# Designing a nanobody against a bacterial dehydratase

Target, a bacterial 3-hydroxyacyl-[acyl-carrier-protein] dehydratase: MLVQKEDIINYIPQRPPMVMIDKVIVAEDKIMRTGLHIEPTNVFVENGRFMPPGLMENIAQTAAARVGFIAKQKNEPVPLGFIGAVKDLEIIQLPEAGTDIETEIHITHEVFNATVVHGRVFQNNILMAQCEMKIFVPTNKN

Starting nanobody: QVQLQESGGGLVQAGGSLRLSCAASGSLSGSSYMGWYRQAPGKQREFVAISVLDSTSQAGSVKGRFTISRDNAKNTVYLQMNSLEPEDTAVYYCNVYQAGQDYWGQGTQVTVSA

Modelled complex:
């Protein structure tokens, strides 16, 4: 476990109750994998199911964690970012609360302040959702 | 504060079409998650469709028959339902998630007769 639940907020800009990853499992140049235990009280849980906005935030926060992991290795502040585009969105199945999901992103393009990832969310190796996501990290000009 | 009002439900014969609308009383951003969910009698509420930015996805059971769209200028999200089946009978709920807040409409009844 590269990053534990207690430390995850040091790698992403999101804060409770909007934290949708709780561990970093793999951090490689083109691959990031995170985990989340879906608490029944999670803000995106409805009727015992983790809703699509939670799945989207989970993918986005996995990309944010990669940026944060790199920033920490360079001894730089964790930057803010935003989702600029989503493509090929597929919500296949909603995970149940009380279960764990794992999310893997693969970096497909990285140009200047933009990163394009393909993200996949799994429960027990069963695909729950996937999309391409373009993440922007604005430059600090002020 | 966002308040949501669904409309467009009703009774329709199998094979027919309906268009649901959901009007929001507050400002919505293009980055908000807007969606439709439904609850059939005796069942849990289930995901139908989601829109975020210019991307959409529909549940497998309605893919190819239902289309979600949004008009940000009108603060409105739509669900076009074609080729309706009796199994689509449910209360349909609009949902918006924006800025850490989750908003639900009151629901609109859709009944599909054989």

Both chains are numbered sequentially, without an antibody numbering scheme. All structures and binding effects described here were computed, not measured.

The target site was largely hydrophobic, comprising helical Pro52, Pro53 and Met56, the strand from Ile83 to Val86, and loop residues including Met18, Phe44, Met51, Leu89 and Ile91, with acidic Glu46 nearby. The nanobody met it with all three complementarity-determining regions (CDRs) and framework residues such as Tyr37 and Phe47.

Every mutation was in the nanobody. Each variant was built from and compared with the baseline, the best design up to that point.

## 1. L53K + S57L

L53K + S57L made predicted binding much weaker. In CDR2, Leu53 had rested against target Ile83 and Ala85, while Ser57 hydrogen-bonded to the target's Ile91 backbone. The variant could not be placed reliably. A charge on a nonpolar patch, or bulk replacing a small polar residue, might have been responsible.

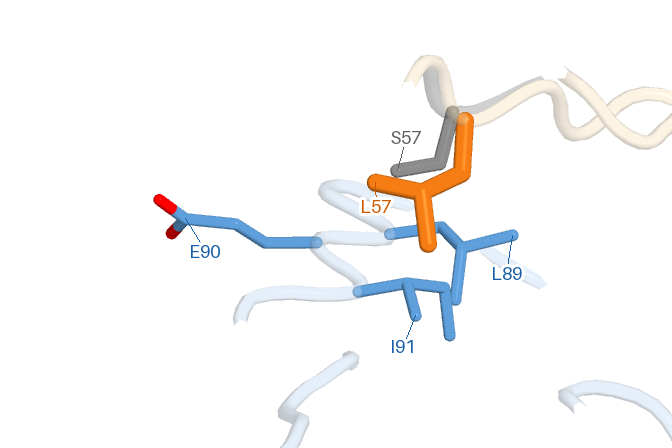
S57L overlaid on the baseline pose near target Leu89, Glu90 and Ile91, with the old side chain gray, the new one orange and target residues blue. These views use one predicted model apiece and draw its polar contacts as dashes; the description keeps to bonds found in a majority of the models.

## 2. Y33N + G100I

Y33N + G100I underperformed badly in silico. CDR1 Tyr33 had covered target Pro53 and Met56 and hydrogen-bonded to Glu57, whereas CDR3 Gly100 only grazed Met18. No dependable complex emerged. Asparagine offers far less packing surface than tyrosine, though the bulky isoleucine could also have contributed.

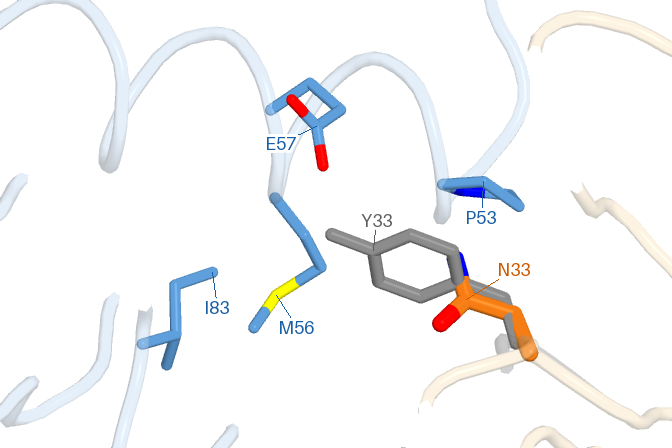
Y33N overlaid on the baseline pose beside target Pro53, Met56 and Glu57.

## 3. Y33W + L53Q

With Y33W + L53Q, the modelled interaction became far weaker, and the binding arrangement was uncertain. Tryptophan kept position 33 aromatic but may have been too large for the target helix. Glutamine, meanwhile, put a polar amide where leucine had suited target Ile83 and Ala85.

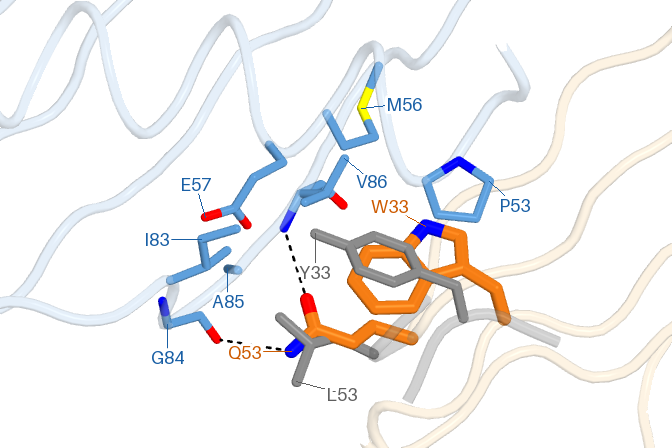
Y33W + L53Q with target Pro53, Met56, Glu57 and Ile83 through Val86.

## 4. S57P + Y97R

S57P + Y97R was predicted to weaken binding greatly, leaving no trustworthy model. CDR3 Tyr97 had lain against target Met18, Phe44 and Pro53, a nonpolar cluster seemingly ill suited to arginine. Proline, which lacks both a hydroxyl and a backbone NH, may also have disrupted position 57's hydrogen bond.

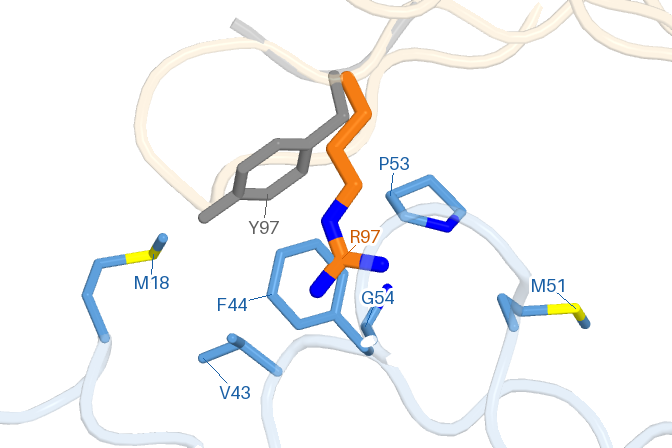
Y97R overlaid on the baseline pose near target Met18, Phe44 and Pro53.

## 5. V52I + Q58E

Predicted binding was stronger with V52I + Q58E, which became the baseline. Both CDR2 positions remained peripheral, Ile52 brushing target Leu89 and Glu58 brushing Ile91. Nanobody Ser55 gained a hydrogen bond to the target's Val86 backbone, but Tyr33 lost target Glu57 and Ile50 lost Pro53. These mixed changes did not clearly explain the gain.

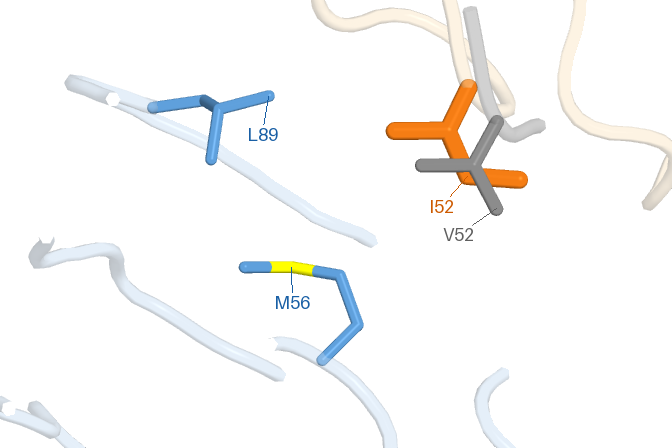
V52I beside target Met56 and Leu89.

## 6. T56L + A59V

T56L + A59V greatly weakened the modelled interaction, and no reliable placement was found. CDR2 Thr56 and Ala59 had only skimmed target Leu89 and Ile91, respectively. Such light contacts did not account for the loss, although larger side chains might have disturbed the loop.

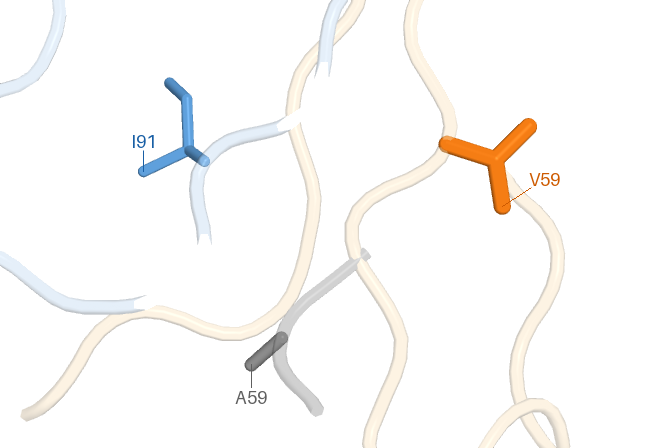
A59V overlaid on the baseline pose next to target Ile91.

## 7. Y33R + S57A

Y33R + S57A fell far below the baseline in silico, with its orientation unresolved. Arginine replaced the ring covering target Pro53 and Met56 with a flexible, charged chain. Alanine removed the serine hydroxyl beside target Ile91. Either change could have undermined the interface.

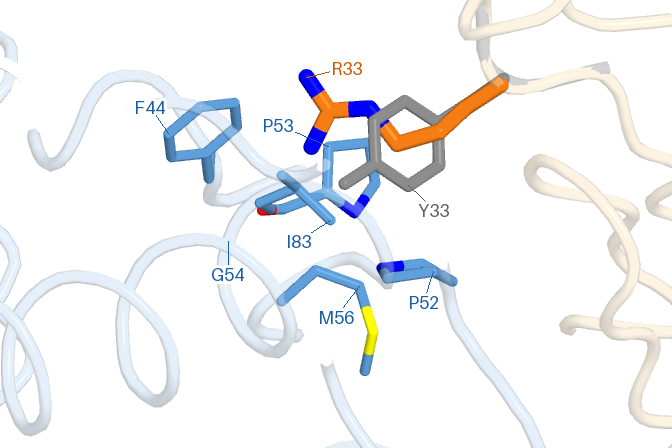
Y33R overlaid on the baseline pose near target Pro52, Pro53 and Met56.

## 8. S55A + Y97F + A99G + D102S

S55A + Y97F + A99G + D102S was predicted to strengthen binding, and all four mutations were carried forward. Ala55 stayed against target Val86 and Leu89 despite losing serine's hydrogen bond. Phe97 kept target Phe44 and Pro53 and added Met18, while nanobody Ile50 regained Pro53.

Removing hydroxyls plausibly suited these nonpolar surfaces. CDR3 positions 99 and 102 made no persistent contact before or after, but no mutation could be credited individually.

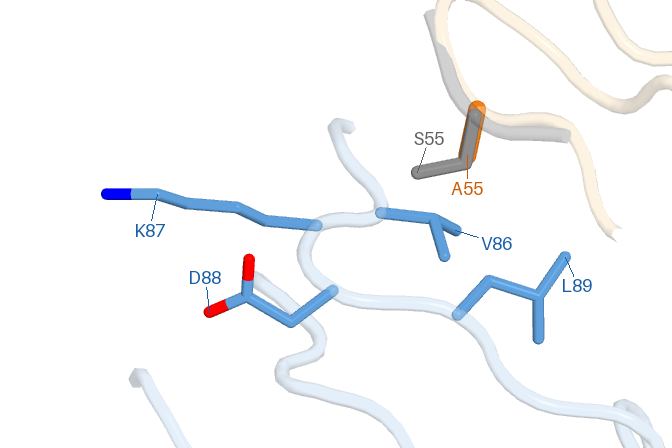
S55A beside target Val86, Lys87, Asp88 and Leu89.

## 9. Y33E + T56I + S57D + F97W

Predicted binding was far weaker for Y33E + T56I + S57D + F97W, and the nanobody adopted a different pose. Glu33 formed a salt bridge with target Arg120. Asp57 formed one with target Arg33 but also approached the like-charged Glu104. Trp97 lay against target His118 and Gln130, and Ile56 grazed Ile31. The new pairings apparently could not replace the original hydrophobic contacts.

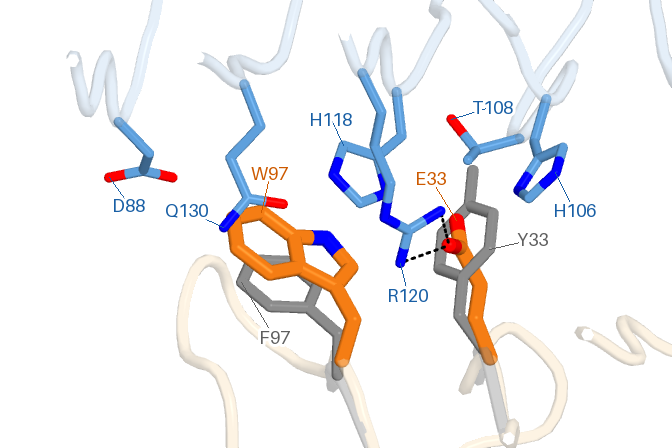
Y33E + F97W near target His106, His118, Arg120 and Gln130, with the baseline nanobody overlaid on the new pose.

## 10. L53K + A55D

The modelled interaction weakened sharply with L53K + A55D. Lys53 only skimmed the target strand where leucine had packed, and nanobody Phe97 lost target Met18. Asp55 hydrogen-bonded to the backbone of target Asp88 and Leu89, and nanobody Ser102 and Trp104 bonded to Glu46. Lost packing and the cost of burying charge probably outweighed these additions.

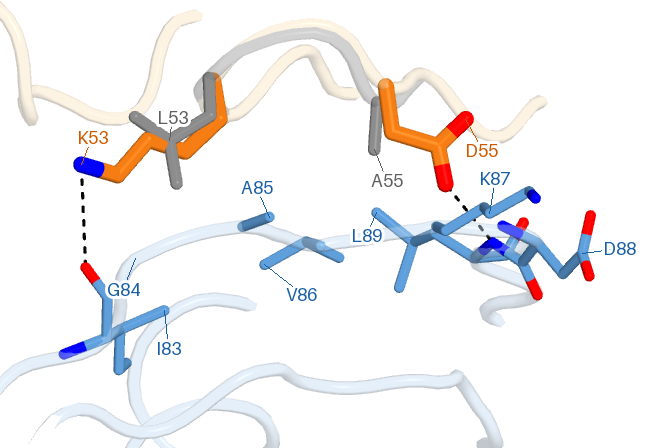
A55D + L53K along the target segment from Ile83 to Leu89.

## 11. S29L + G100A

S29L + G100A outperformed the baseline in silico and replaced it. Where Gly100 had grazed target Met18, Ala100 packed against Val43. CDR1 position 29 still had no lasting contact. Nanobody Tyr33 gained target Pro52, and Phe97 gained Glu46 and Met51, while Phe47, Ile50 and Leu53 gave up some packing. The added methyl at position 100 was a plausible cause, though it was not tested alone.

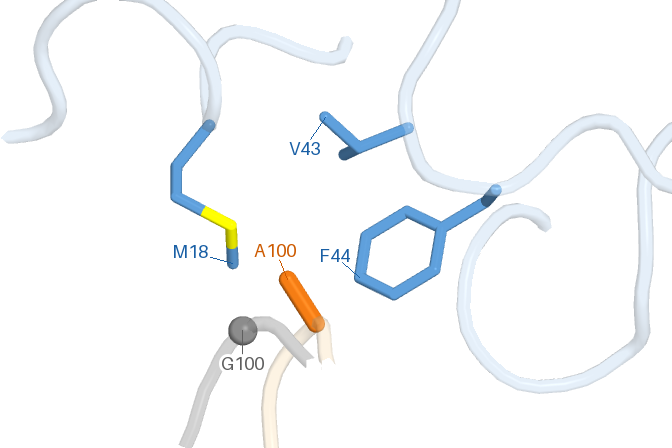
G100A near target Met18, Val43 and Phe44.

## 12. I52L + T56V + S57M + S102N

I52L + T56V + S57M + S102N gave much weaker predicted binding. Met57 touched target Leu89 and Ile91 but lacked serine's hydrogen bond to the Ile91 backbone, a possible cause of the decline. Leu52 remained peripheral, and Val56 had no stable contact. New hydrogen bonds, from Asn102 to target Glu46 and from nanobody Tyr33 to Glu57, did not compensate.

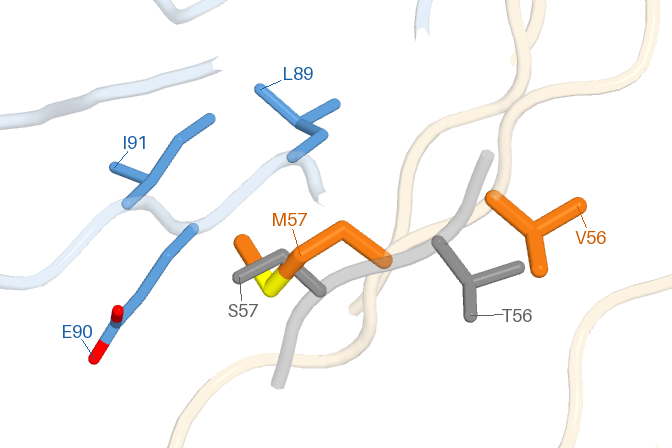
S57M + T56V beside target Leu89, Glu90 and Ile91.

## 13. A100G + S102D

A100G + S102D, which restored two starting residues, weakened the modelled interaction. Gly100 lost target Val43, and Asp102 placed a negative charge close to target Glu46. The packing that nanobody Tyr33 and Phe97 had gained in variant 11 also vanished, although CDR2 made new contacts. Both lost packing and repulsion were plausible causes.

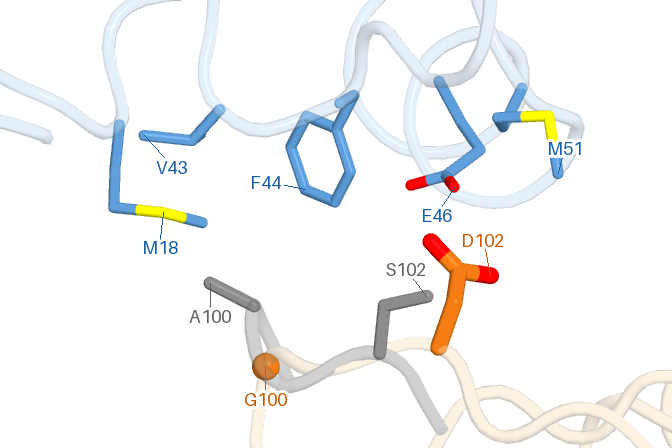
S102D + A100G near target Val43, Phe44, Glu46 and Met51.

## 14. A55V + T56I

A55V + T56I was predicted to weaken binding severely. Val55 kept target Val86 but lost Leu89, which Ile56 merely brushed, as threonine had. Nanobody Ser57 gained a hydrogen bond to the target's Leu89 backbone but lost contact with Glu90. The contacts shifted only modestly for such a decline; the extra bulk may have strained CDR2.

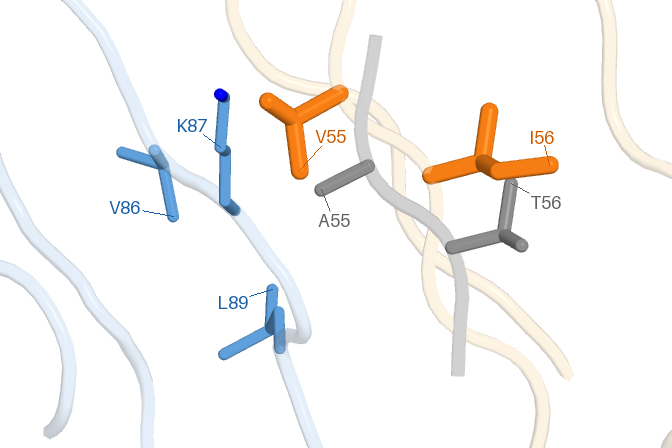
A55V + T56I beside target Val86, Lys87 and Leu89.

## 15. I52V + L53F + A55V + S102N

I52V + L53F + A55V + S102N underperformed by a wide margin in silico. Phe53 exchanged target Ala85 for Ile83 and Val86, Val55 retained Val86 and Leu89, and Val52 stayed peripheral. Asn102 again hydrogen-bonded to target Glu46, while nanobody Phe97 lost Glu46 and Tyr33 lost Pro52. Crowding in CDR2 was possible, but the contacts alone did not explain so large a drop.

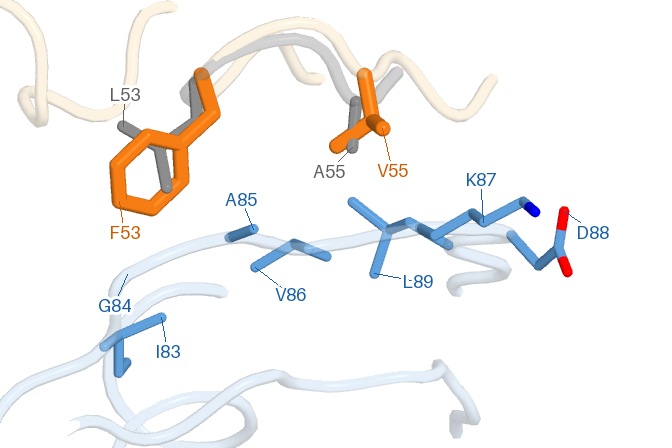
A55V + L53F along the target segment from Ile83 to Leu89.

## The resulting design

Variant 11 was the best overall, with a confidently modelled interface and far stronger predicted binding than the starting nanobody. It carried S29L + V52I + S55A + Q58E + Y97F + A99G + G100A + D102S.

Final sequence: QVQLQESGGGLVQAGGSLRLSCAASGSLLGSSYMGWYRQAPGKQREFVAISILDATSEAGSVKGRFTISRDNAKNTVYLQMNSLEPEDTAVYYCNVFQGAQSYWGQGTQVTVSA

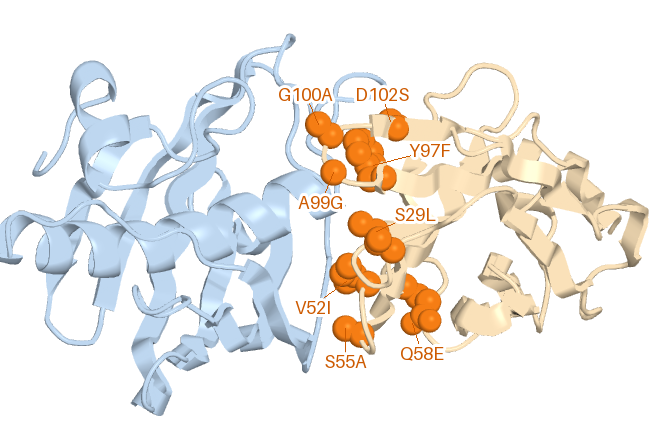
The final complex, with the target pale blue, the nanobody pale orange and side chains that differ from the start as orange spheres.

## What the target asks of a binder

The predictions favored an aromatic core: nanobody Tyr33 over target Pro52, Pro53 and Met56, and Phe97 against Phe44, Glu46, Met51 and Pro53. The framework contributed too, with Tyr37 and Trp104 on target Met51, Ile50 on Pro52, and Phe47 on Ile91 and Leu94. Polar support came from Trp104 hydrogen-bonding to target Glu46 and Lys63 forming a salt bridge with Glu90.

Around this core, the models preferred modest side chains: Leu53 against target Ala85, Ala55 against Val86 and Leu89, and Ala100 against Val43. They also favored small, polar Ser57 at the target's Ile91 backbone and uncharged Ser102 near Glu46.

The predictions argued against replacing nanobody Tyr33, Leu53, Thr56 or Ser57, enlarging Ala55, putting charge on the hydrophobic patches, or placing an acid beside target Glu46. Because mutations always came in groups, these preferences remain inferences, but added bulk and extra hydrogen bonds repeatedly proved no substitute for a close nonpolar fit in the models.